The target was the bacterial large ribosomal subunit protein uL23.

Target sequence: MHVFQVLKRPIITEKSTLLQEQNKYVFEILPRANKTQVREAVERAFDVNVTNVNIVMNAGENRRLRNGRWLRTSATKKAIVTVASGQTIQLFEGA

Starting binder sequence: HRELIRKVIKAYLRARIKIRKALKLLKKAKNPKEKRKATRAIVMIQFKTREKIRKVVEEFGGPDLDEYEDEFDEDLEEIFDN

Here is the predicted structure of the unmutated complex.
């Protein structure tokens, strides 16, 4: 597992957007990733200082799409990353 | 269906090309600023590609989003190991 693969995607929800105001960013990460690997990946990719990493597991879900089909997501591993005061991670819109 | 598969494969190929280019820039980077720019690009390409795959799967309605993303992750692992 390469450090560049640790972060799969940013998690963009109403809750995670509010967390960004507290210098906290939520990412889905690879299942085998640990706190040290997440810290390194975020610091190298975004040039920030990480002060804390919390690892969270979320169960998968089934969601009905507007076209009548189902979207199924498996269980995911997430990291809530806190960056140093005065620093930000700029994520692309829709990412 | 075949159009879903075509769009997903196109997204994989575009991402592979961009990531290989960014990896070459990272190897040639002469200073920390250039290294960070290349590393950021590598990560951001993956974010954008996964979003593209999600949108395509949702457009065609499929329970297989995880399967397509797993294939993308395996494809990338091969690139990063070289």
């Amino acid at each position: 597992m390469h450090v560049f693969q640790v972060l799969k995607r940013p998690i963009i929800t109403e809750k995670s957007t509010l967390l960004q105001e507290q210098n906290k960013y939520v990412f889905e990460i690879l299942p085998r990733a640990n706190k040290t690997q997440v810290r390194e990946a975020v610091e190298r990719a975004f040039d920030v200082n990480v002060t804390n990493v919390n690892i969270v597991m979320n169960a998968g879900e089934n969601r009905r799409l507007r076209n009548g089909r189902w979207l199924r997501t498996s269980a995911t591993k997430k990291a809530i990353v806190t960056v140093a005061s005065g620093q930000t991670i700029q994520l692309f819109e829709g990412a | 269906h075949r159009e879903l598969i075509r769009k997903v494969i196109k997204a994989y190929l575009r991402a592979r090309i961009k990531i290989r280019k960014a990896l070459k820039l990272l190897k040639k980077a002469k200073n920390p600023k250039e290294k960070r720019k290349a590393t950021r690009a590598i990560v951001m390409i993956q974010f954008k590609t996964r979003e593209k795959i999600r949108k395509v799967v949702e457009e065609f309605g499929g329970p297989d989003l995880d399967e397509y993303e797993d294939e993308f992750d395996e494809d990338l692992e091969e690139i990063f190991d070289n």

All structures were predicted, and every effect described here reflects a model's rating of the interface, not a measurement.

## Round 1: L26→K + F80→V

Binder L26, in helix 1, rested against target F4, while binder F80, in helix 3, covered target H2, F4 and Q5. Predicted binding was greatly reduced, and the starting design remained the incumbent. The variant could not be placed reliably on the target. Adding a charge and shrinking an aromatic side chain probably spoiled the nonpolar surroundings of F4.

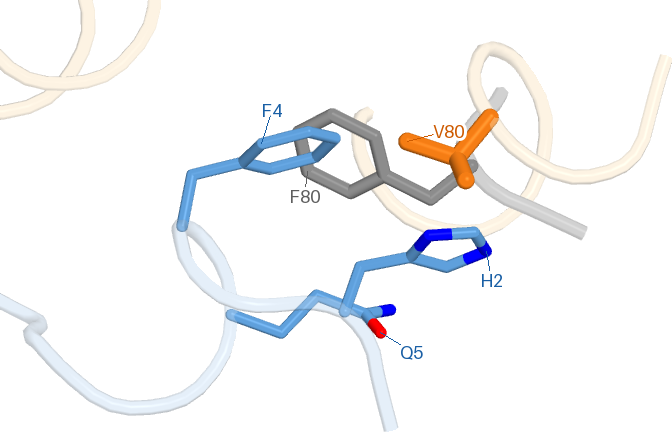
F80→V beside target H2, F4 and Q5, with the old side chain gray, the new one orange and target residues blue. Here and below, any dashes link polar atoms that lie close in one sampled model; the discussion ignores those that don't recur across predictions.

## Round 2: K48→F + D66→N

Binder K48, in helix 2, had no stable partner; D66, in helix 3, touched target T73 and hydrogen-bonded to S74. Predicted binding was essentially unchanged, and the pair was dropped. Binder F48 found no partner either, while N66 kept a hydrogen bond to the target S74 backbone, suggesting that this contact did not require a charge.

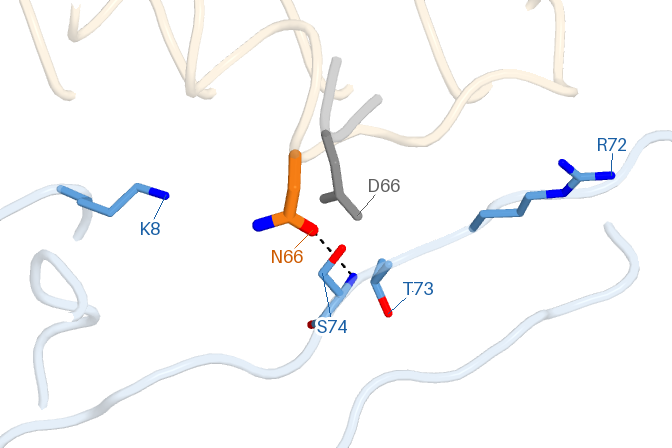
D66→N with target K8, R72, T73 and S74.

## Round 3: L26→M + R50→E

Binder L26 contacted target F4. Binder R50, in helix 2, lay along target K8 and R9 and hydrogen-bonded to the K8 backbone. The variant severely underperformed the incumbent in silico and had no dependable binding mode. Although glutamate might seem suited to basic neighbours, it cannot donate hydrogen bonds as arginine does, which may explain the loss.

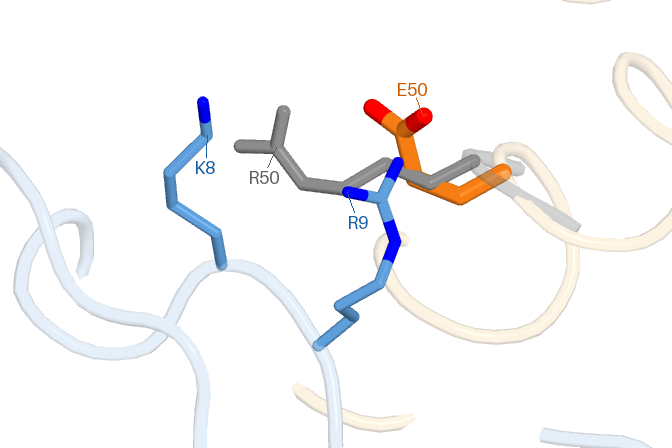
R50→E near target K8 and R9, superimposed on the incumbent's pose.

## Round 4: R50→N + E69→D

Binder R50 held the target K8 backbone, and binder E69, in helix 3, formed a salt bridge with target R9. Computed binding went down sharply, leaving the binder's placement uncertain. Both replacements were polar but shorter, so they may have failed to reach these partners.

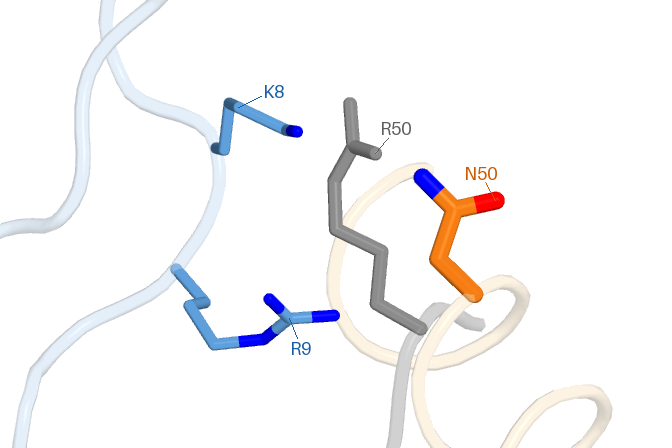
R50→N overlaid on the incumbent's pose, with target K8 and R9.

## Round 5: V43→I + R50→W

In binder helix 2, V43 touched target A45, and R50 engaged target K8 and R9. The pair was predicted to be very harmful, and no credible complex emerged. A rigid indole was probably a poor substitute for the flexible arginine. The repeated losses implicated R50, although it had not been mutated alone.

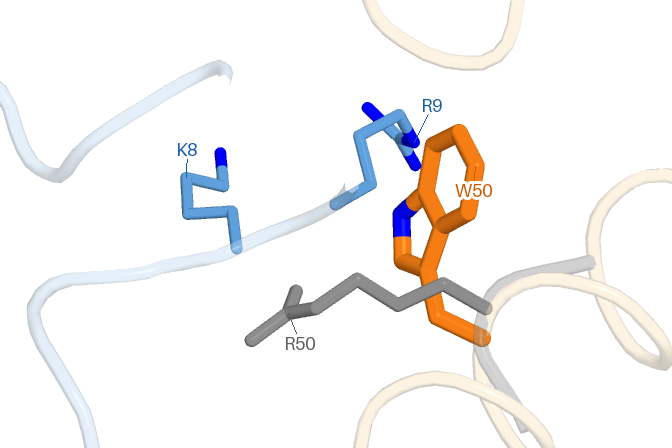
R50→W beside target K8 and R9, shown in the incumbent's pose.

## Round 6: R36→T + K55→E

Also in helix 2, binder R36 formed a salt bridge with target D47, whereas binder K55 had no consistent contact. Predicted binding was improved, and this variant became the incumbent. T36 only grazed target R44, A45 and D47, and E55 remained unpaired, so the contacts did not explain the gain. Lowering the binder's positive charge may have suited a site rich in basic residues.

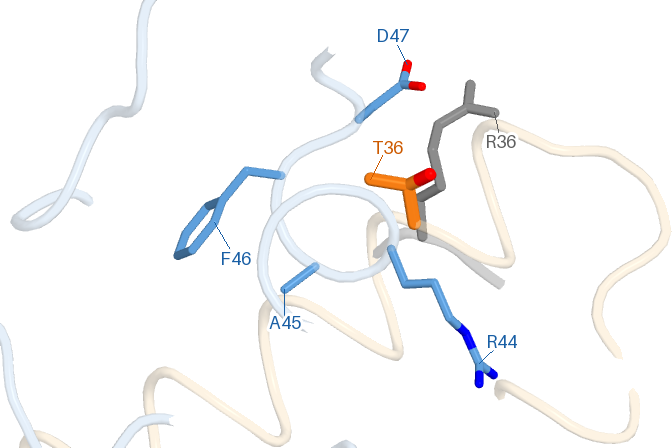
R36→T with target R44, A45, F46 and D47.

## Round 7: R40→I + F80→D

Binder R40, in helix 2, now brushed target A45, F46 and E93, while binder F80 still covered target H2, F4 and Q5. Computed binding fell steeply, and the mutations were discarded. No reliable arrangement was found. As in round 1, losing a large hydrophobic group beside F4 was a plausible cause, perhaps compounded by burying a carboxylate.

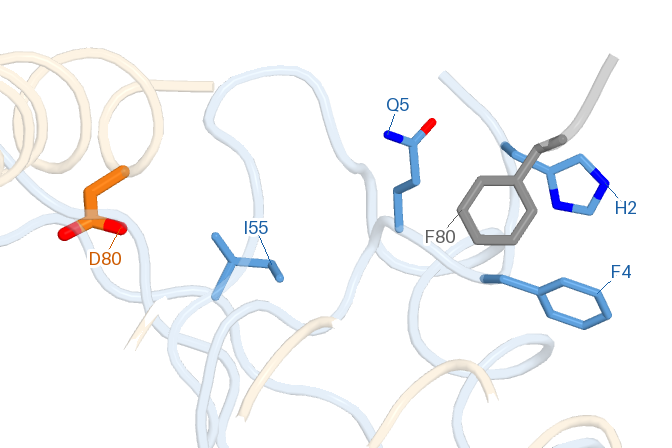
F80→D on the incumbent's pose, with target H2, F4, Q5 and I55.

## Round 8: F47→M + R50→Q + G62→M + D66→S

Binder F47, in helix 2, nestled among target L7, K8, R9, P10 and F27. Binder R50 and D66 hydrogen-bonded to target K8 and S74, respectively, and the binder's loop residue G62 skimmed target L71. This combination underperformed badly in silico, with no trustworthy placement. Removing the aromatic ring and the neighbouring arginine together probably weakened the centre of the interface, although individual effects could not be separated.

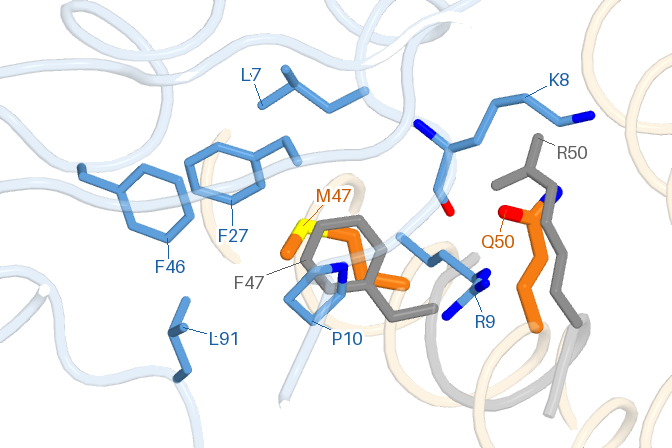
F47→M + R50→Q with target residues including L7, K8, R9, P10 and F27.

## Round 9: L23→I + I42→F + F47→H + D73→K

Target F4 was touched lightly by binder L23 in helix 1 and more firmly by I42 in helix 2. Binder F47 occupied the patch around target P10, and the backbone of binder D73, in helix 3, hydrogen-bonded to target Q5. Predicted binding was drastically reduced. With no convincing complex to inspect, possible causes included crowding at F4, a more polar ring at position 47, and repulsion between the new lysine and target K8.

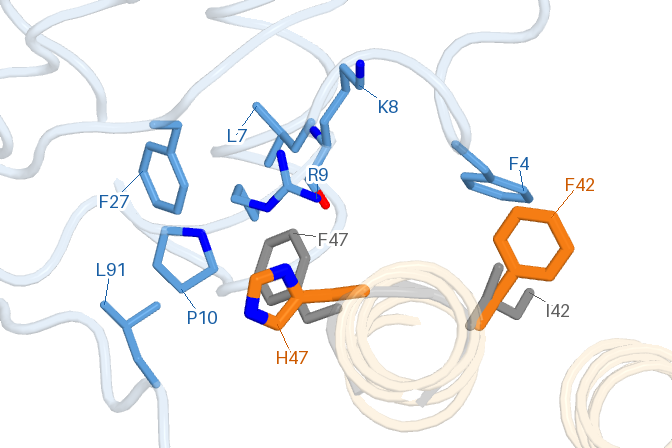
F47→H + I42→F superimposed on the incumbent's pose, near target F4, L7, P10 and F27.

## Round 10: T39→A + D73→E

Binder T39, in helix 2, sat against target F4, R44 and A45, while binder D73 met target Q5 through its backbone. Computed binding went up, and both mutations were carried forward. A39 retained only the F4 contact. E73 reached target L30 and formed a salt bridge with K8, which binder E69 relinquished. Binder V43 also gained contact with F4, and binder R40 hydrogen-bonded to the target Q90 backbone. The smaller alanine may have let helix 2 settle closer, while the longer acid offered better reach.

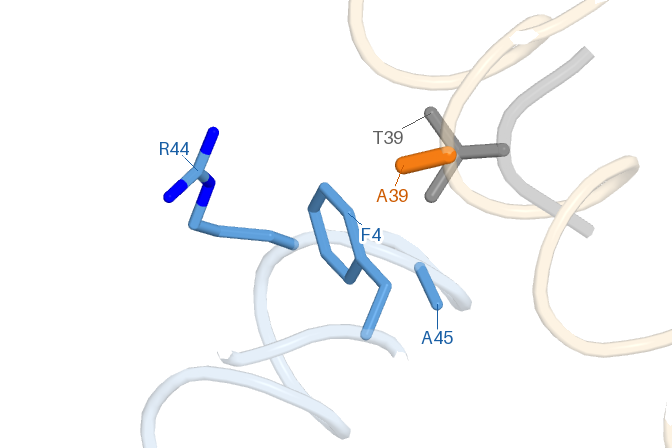
T39→A with target F4, R44 and A45.

## Round 11: K48→E + F80→L

In the new incumbent, binder K48 leaned on target E93, and binder F80 on target H2 and Q5. The mutations were predicted to be harmful together and were not kept. E48 had no lasting partner, whereas L80 preserved both contacts. Polar contacts with target Q5, L7 and K8 even appeared elsewhere. Losing the E93 contact or some hydrophobic bulk might have mattered, but the cause remained unclear.

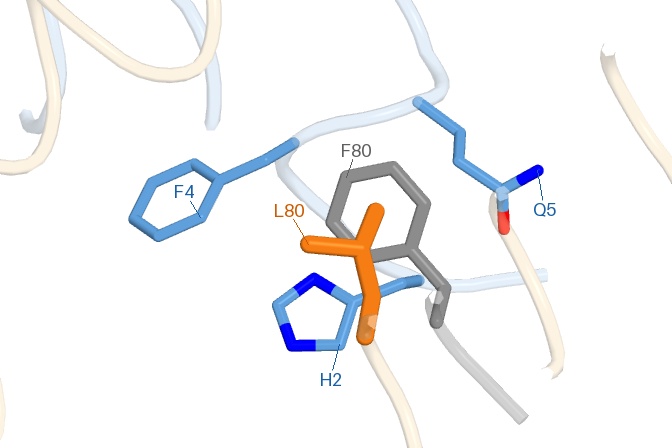
F80→L with target H2, F4 and Q5.

## Round 12: P32→K + M44→L + K48→E + R54→A

Along binder helix 2, P32 had no regular partner, M44 touched target F46, K48 touched target E93, and R54 stood near the similarly charged target R9. The variant outperformed the incumbent in silico and replaced it.

Binder K32 and E48 formed salt bridges with target D47 and R66, respectively. L44 settled against target L91 and E93, and A54 lightly met target R63, L65 and L71. Binder R40 added a hydrogen bond to the target F92 backbone, and binder E69 regained target K8. Better charge matching probably contributed, though no single mutation could be credited. The contrast with round 11 suggested that the role of E48 depended on its neighbours.

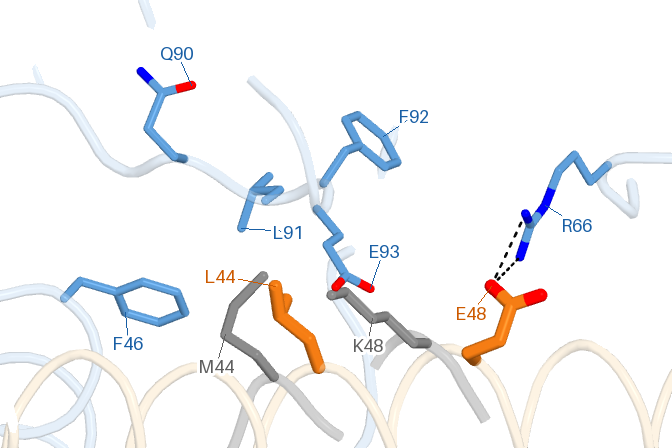
M44→L + K48→E with target F46, R66 and Q90 through E93.

## Round 13: T36→V + L44→M

Binder T36 contacted target D47, and binder L44 contacted target L91 and E93. Computed binding stayed about level, so the incumbent stood. V36 kept the D47 contact, suggesting that the threonine hydroxyl was dispensable. M44 made only glancing contacts, and binder R40 lost its bond to target F92, apparently at little cost.

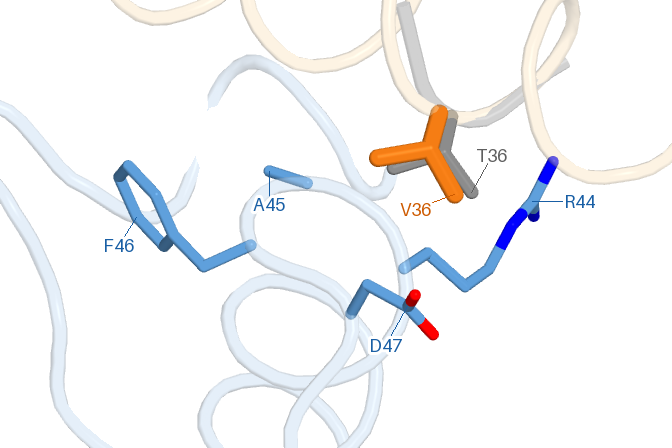
T36→V beside target R44, A45, F46 and D47.

## Round 14: E58→A + F80→L

Binder E58, late in helix 2, lay against target L65, R69 and L71; binder F80 covered target H2, F4 and Q5. The pair was predicted to be harmless but was not adopted. A58 lost L65 and L80 lost F4, while binder T36 gained target F46 and binder R50 no longer sat close to the charge of target R9. Leucine thus appeared tolerable at position 80 in this setting, perhaps because it remained fairly large and nonpolar.

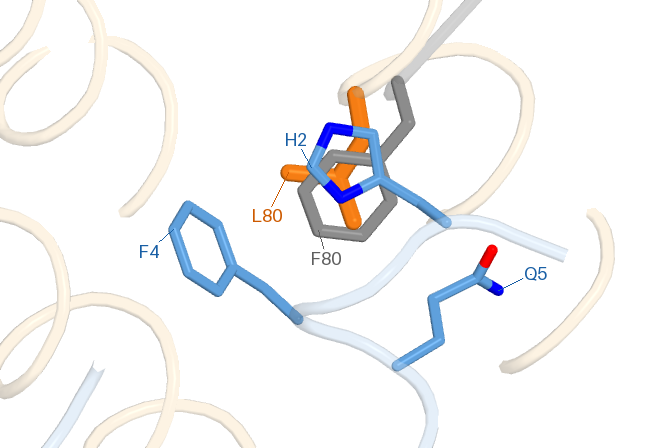
F80→L alongside target H2, F4 and Q5.

## Round 15: L44→M + E58→A

Binder L44 met target L91 and E93, and binder E58 met target L65, R69 and L71. Predicted binding was effectively unchanged, and the incumbent was retained. M44 kept L91, and A58 kept R69. Binder A54 and E59 came to rest on target L65 and R69, respectively, possibly compensating for the lost contacts.

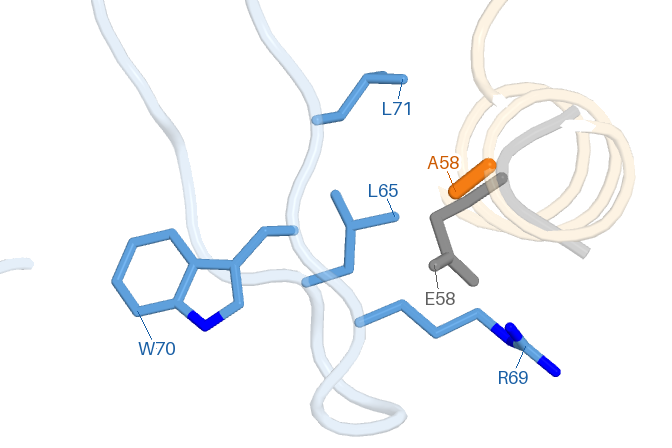
E58→A with target L65, R69, W70 and L71.

## Round 16: A54→L + E55→G + E73→W + E77→R

Binder A54 and E55 made marginal contacts around target L65. In helix 3, binder E73 paired with target K8 and touched L30, while binder E77 grazed target Q5. Computed binding went far down. L54 and G55 made no persistent contacts, W73 engaged Q5 instead of K8, and R77 still only brushed Q5. Binder E69 lost its salt bridge to target R9, and binder L76 lost contact with Q5. Removing three acids probably undermined charge complementarity, and glycine may have destabilized helix 2.

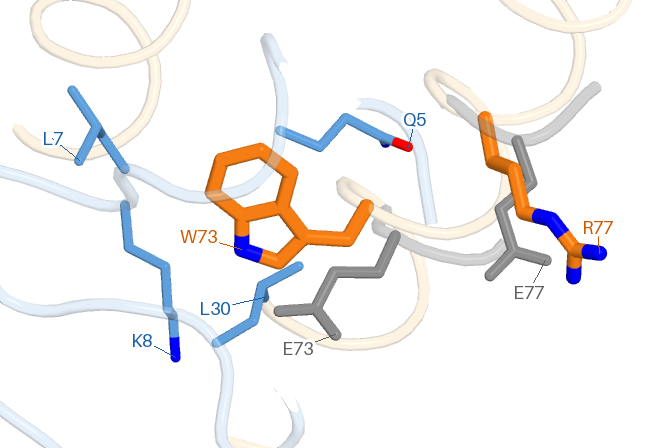
E73→W + E77→R with target Q5, L7, K8 and L30.

## Round 17: E58→A + L76→E

Binder E58 contacted target L65, R69 and L71, and binder L76, in helix 3, rested on target Q5. Predicted binding was reduced, and the variant was set aside. Contacts around A58 rearranged as in round 15, while E76 scarcely reached Q5. Because E58→A had appeared in two neutral pairs, replacing the nonpolar L76 with an acid was the likelier cause.

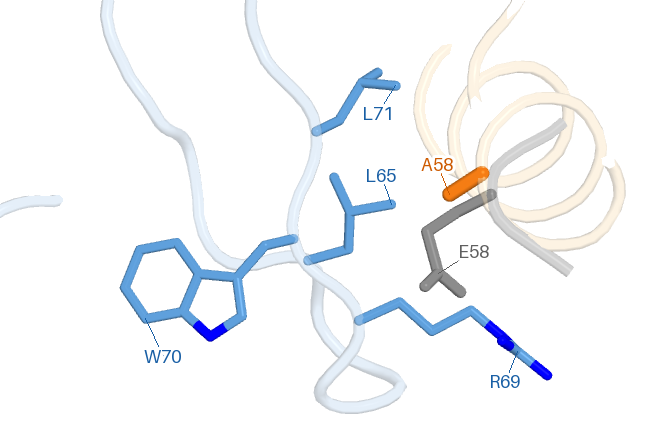
E58→A beside target L65, R69, W70 and L71.

## Resulting design and target preferences

The round 12 design was the best overall and far outperformed the start in silico. It carried P32→K + R36→T + T39→A + M44→L + K48→E + R54→A + K55→E + D73→E.

Final binder sequence: HRELIRKVIKAYLRARIKIRKALKLLKKAKNKKEKTKAARAIVLIQFETREKIAEVVEEFGGPDLDEYEDEFEEDLEEIFDN

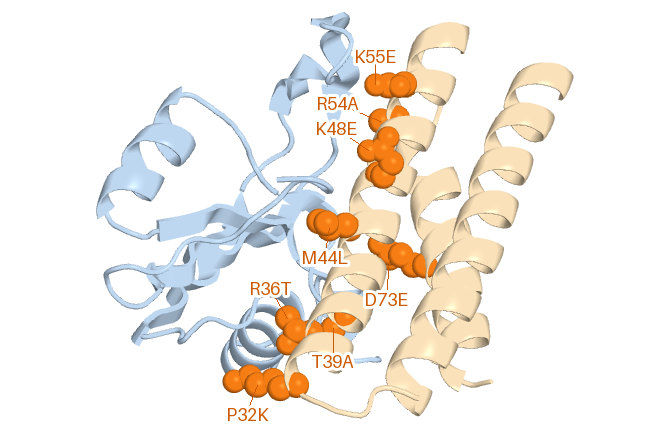
The final complex, with the target pale blue, the binder pale orange and side chains differing from the start shown as orange spheres.

Because mutations always came in groups, preferences at single positions remained inferences. The predictions favored an aromatic binder F47 against target L7, P10 and F27, beside a long hydrogen-bond donor, binder R50, at the target K8 backbone. They also favored nonpolar cover for target F4 and Q5: small at binder position 39, aliphatic at 42, 43 and 76, and large at 80.

Around this core, the favored design placed acids at binder positions 69 and 73 facing target K8 and R9, and at 48 and 51 facing target R66 and R63. Binder K32 paired with target D47, and binder R40 bonded to the target backbone at Q90 and F92. There was latitude at binder positions 36 (threonine or valine), 44 (leucine or methionine), 58 (glutamate or alanine) and 66 (aspartate or asparagine). The predictions disfavored variants that replaced binder F47 or R50, introduced charge at 26, 76 or 80, or removed the acid at 73.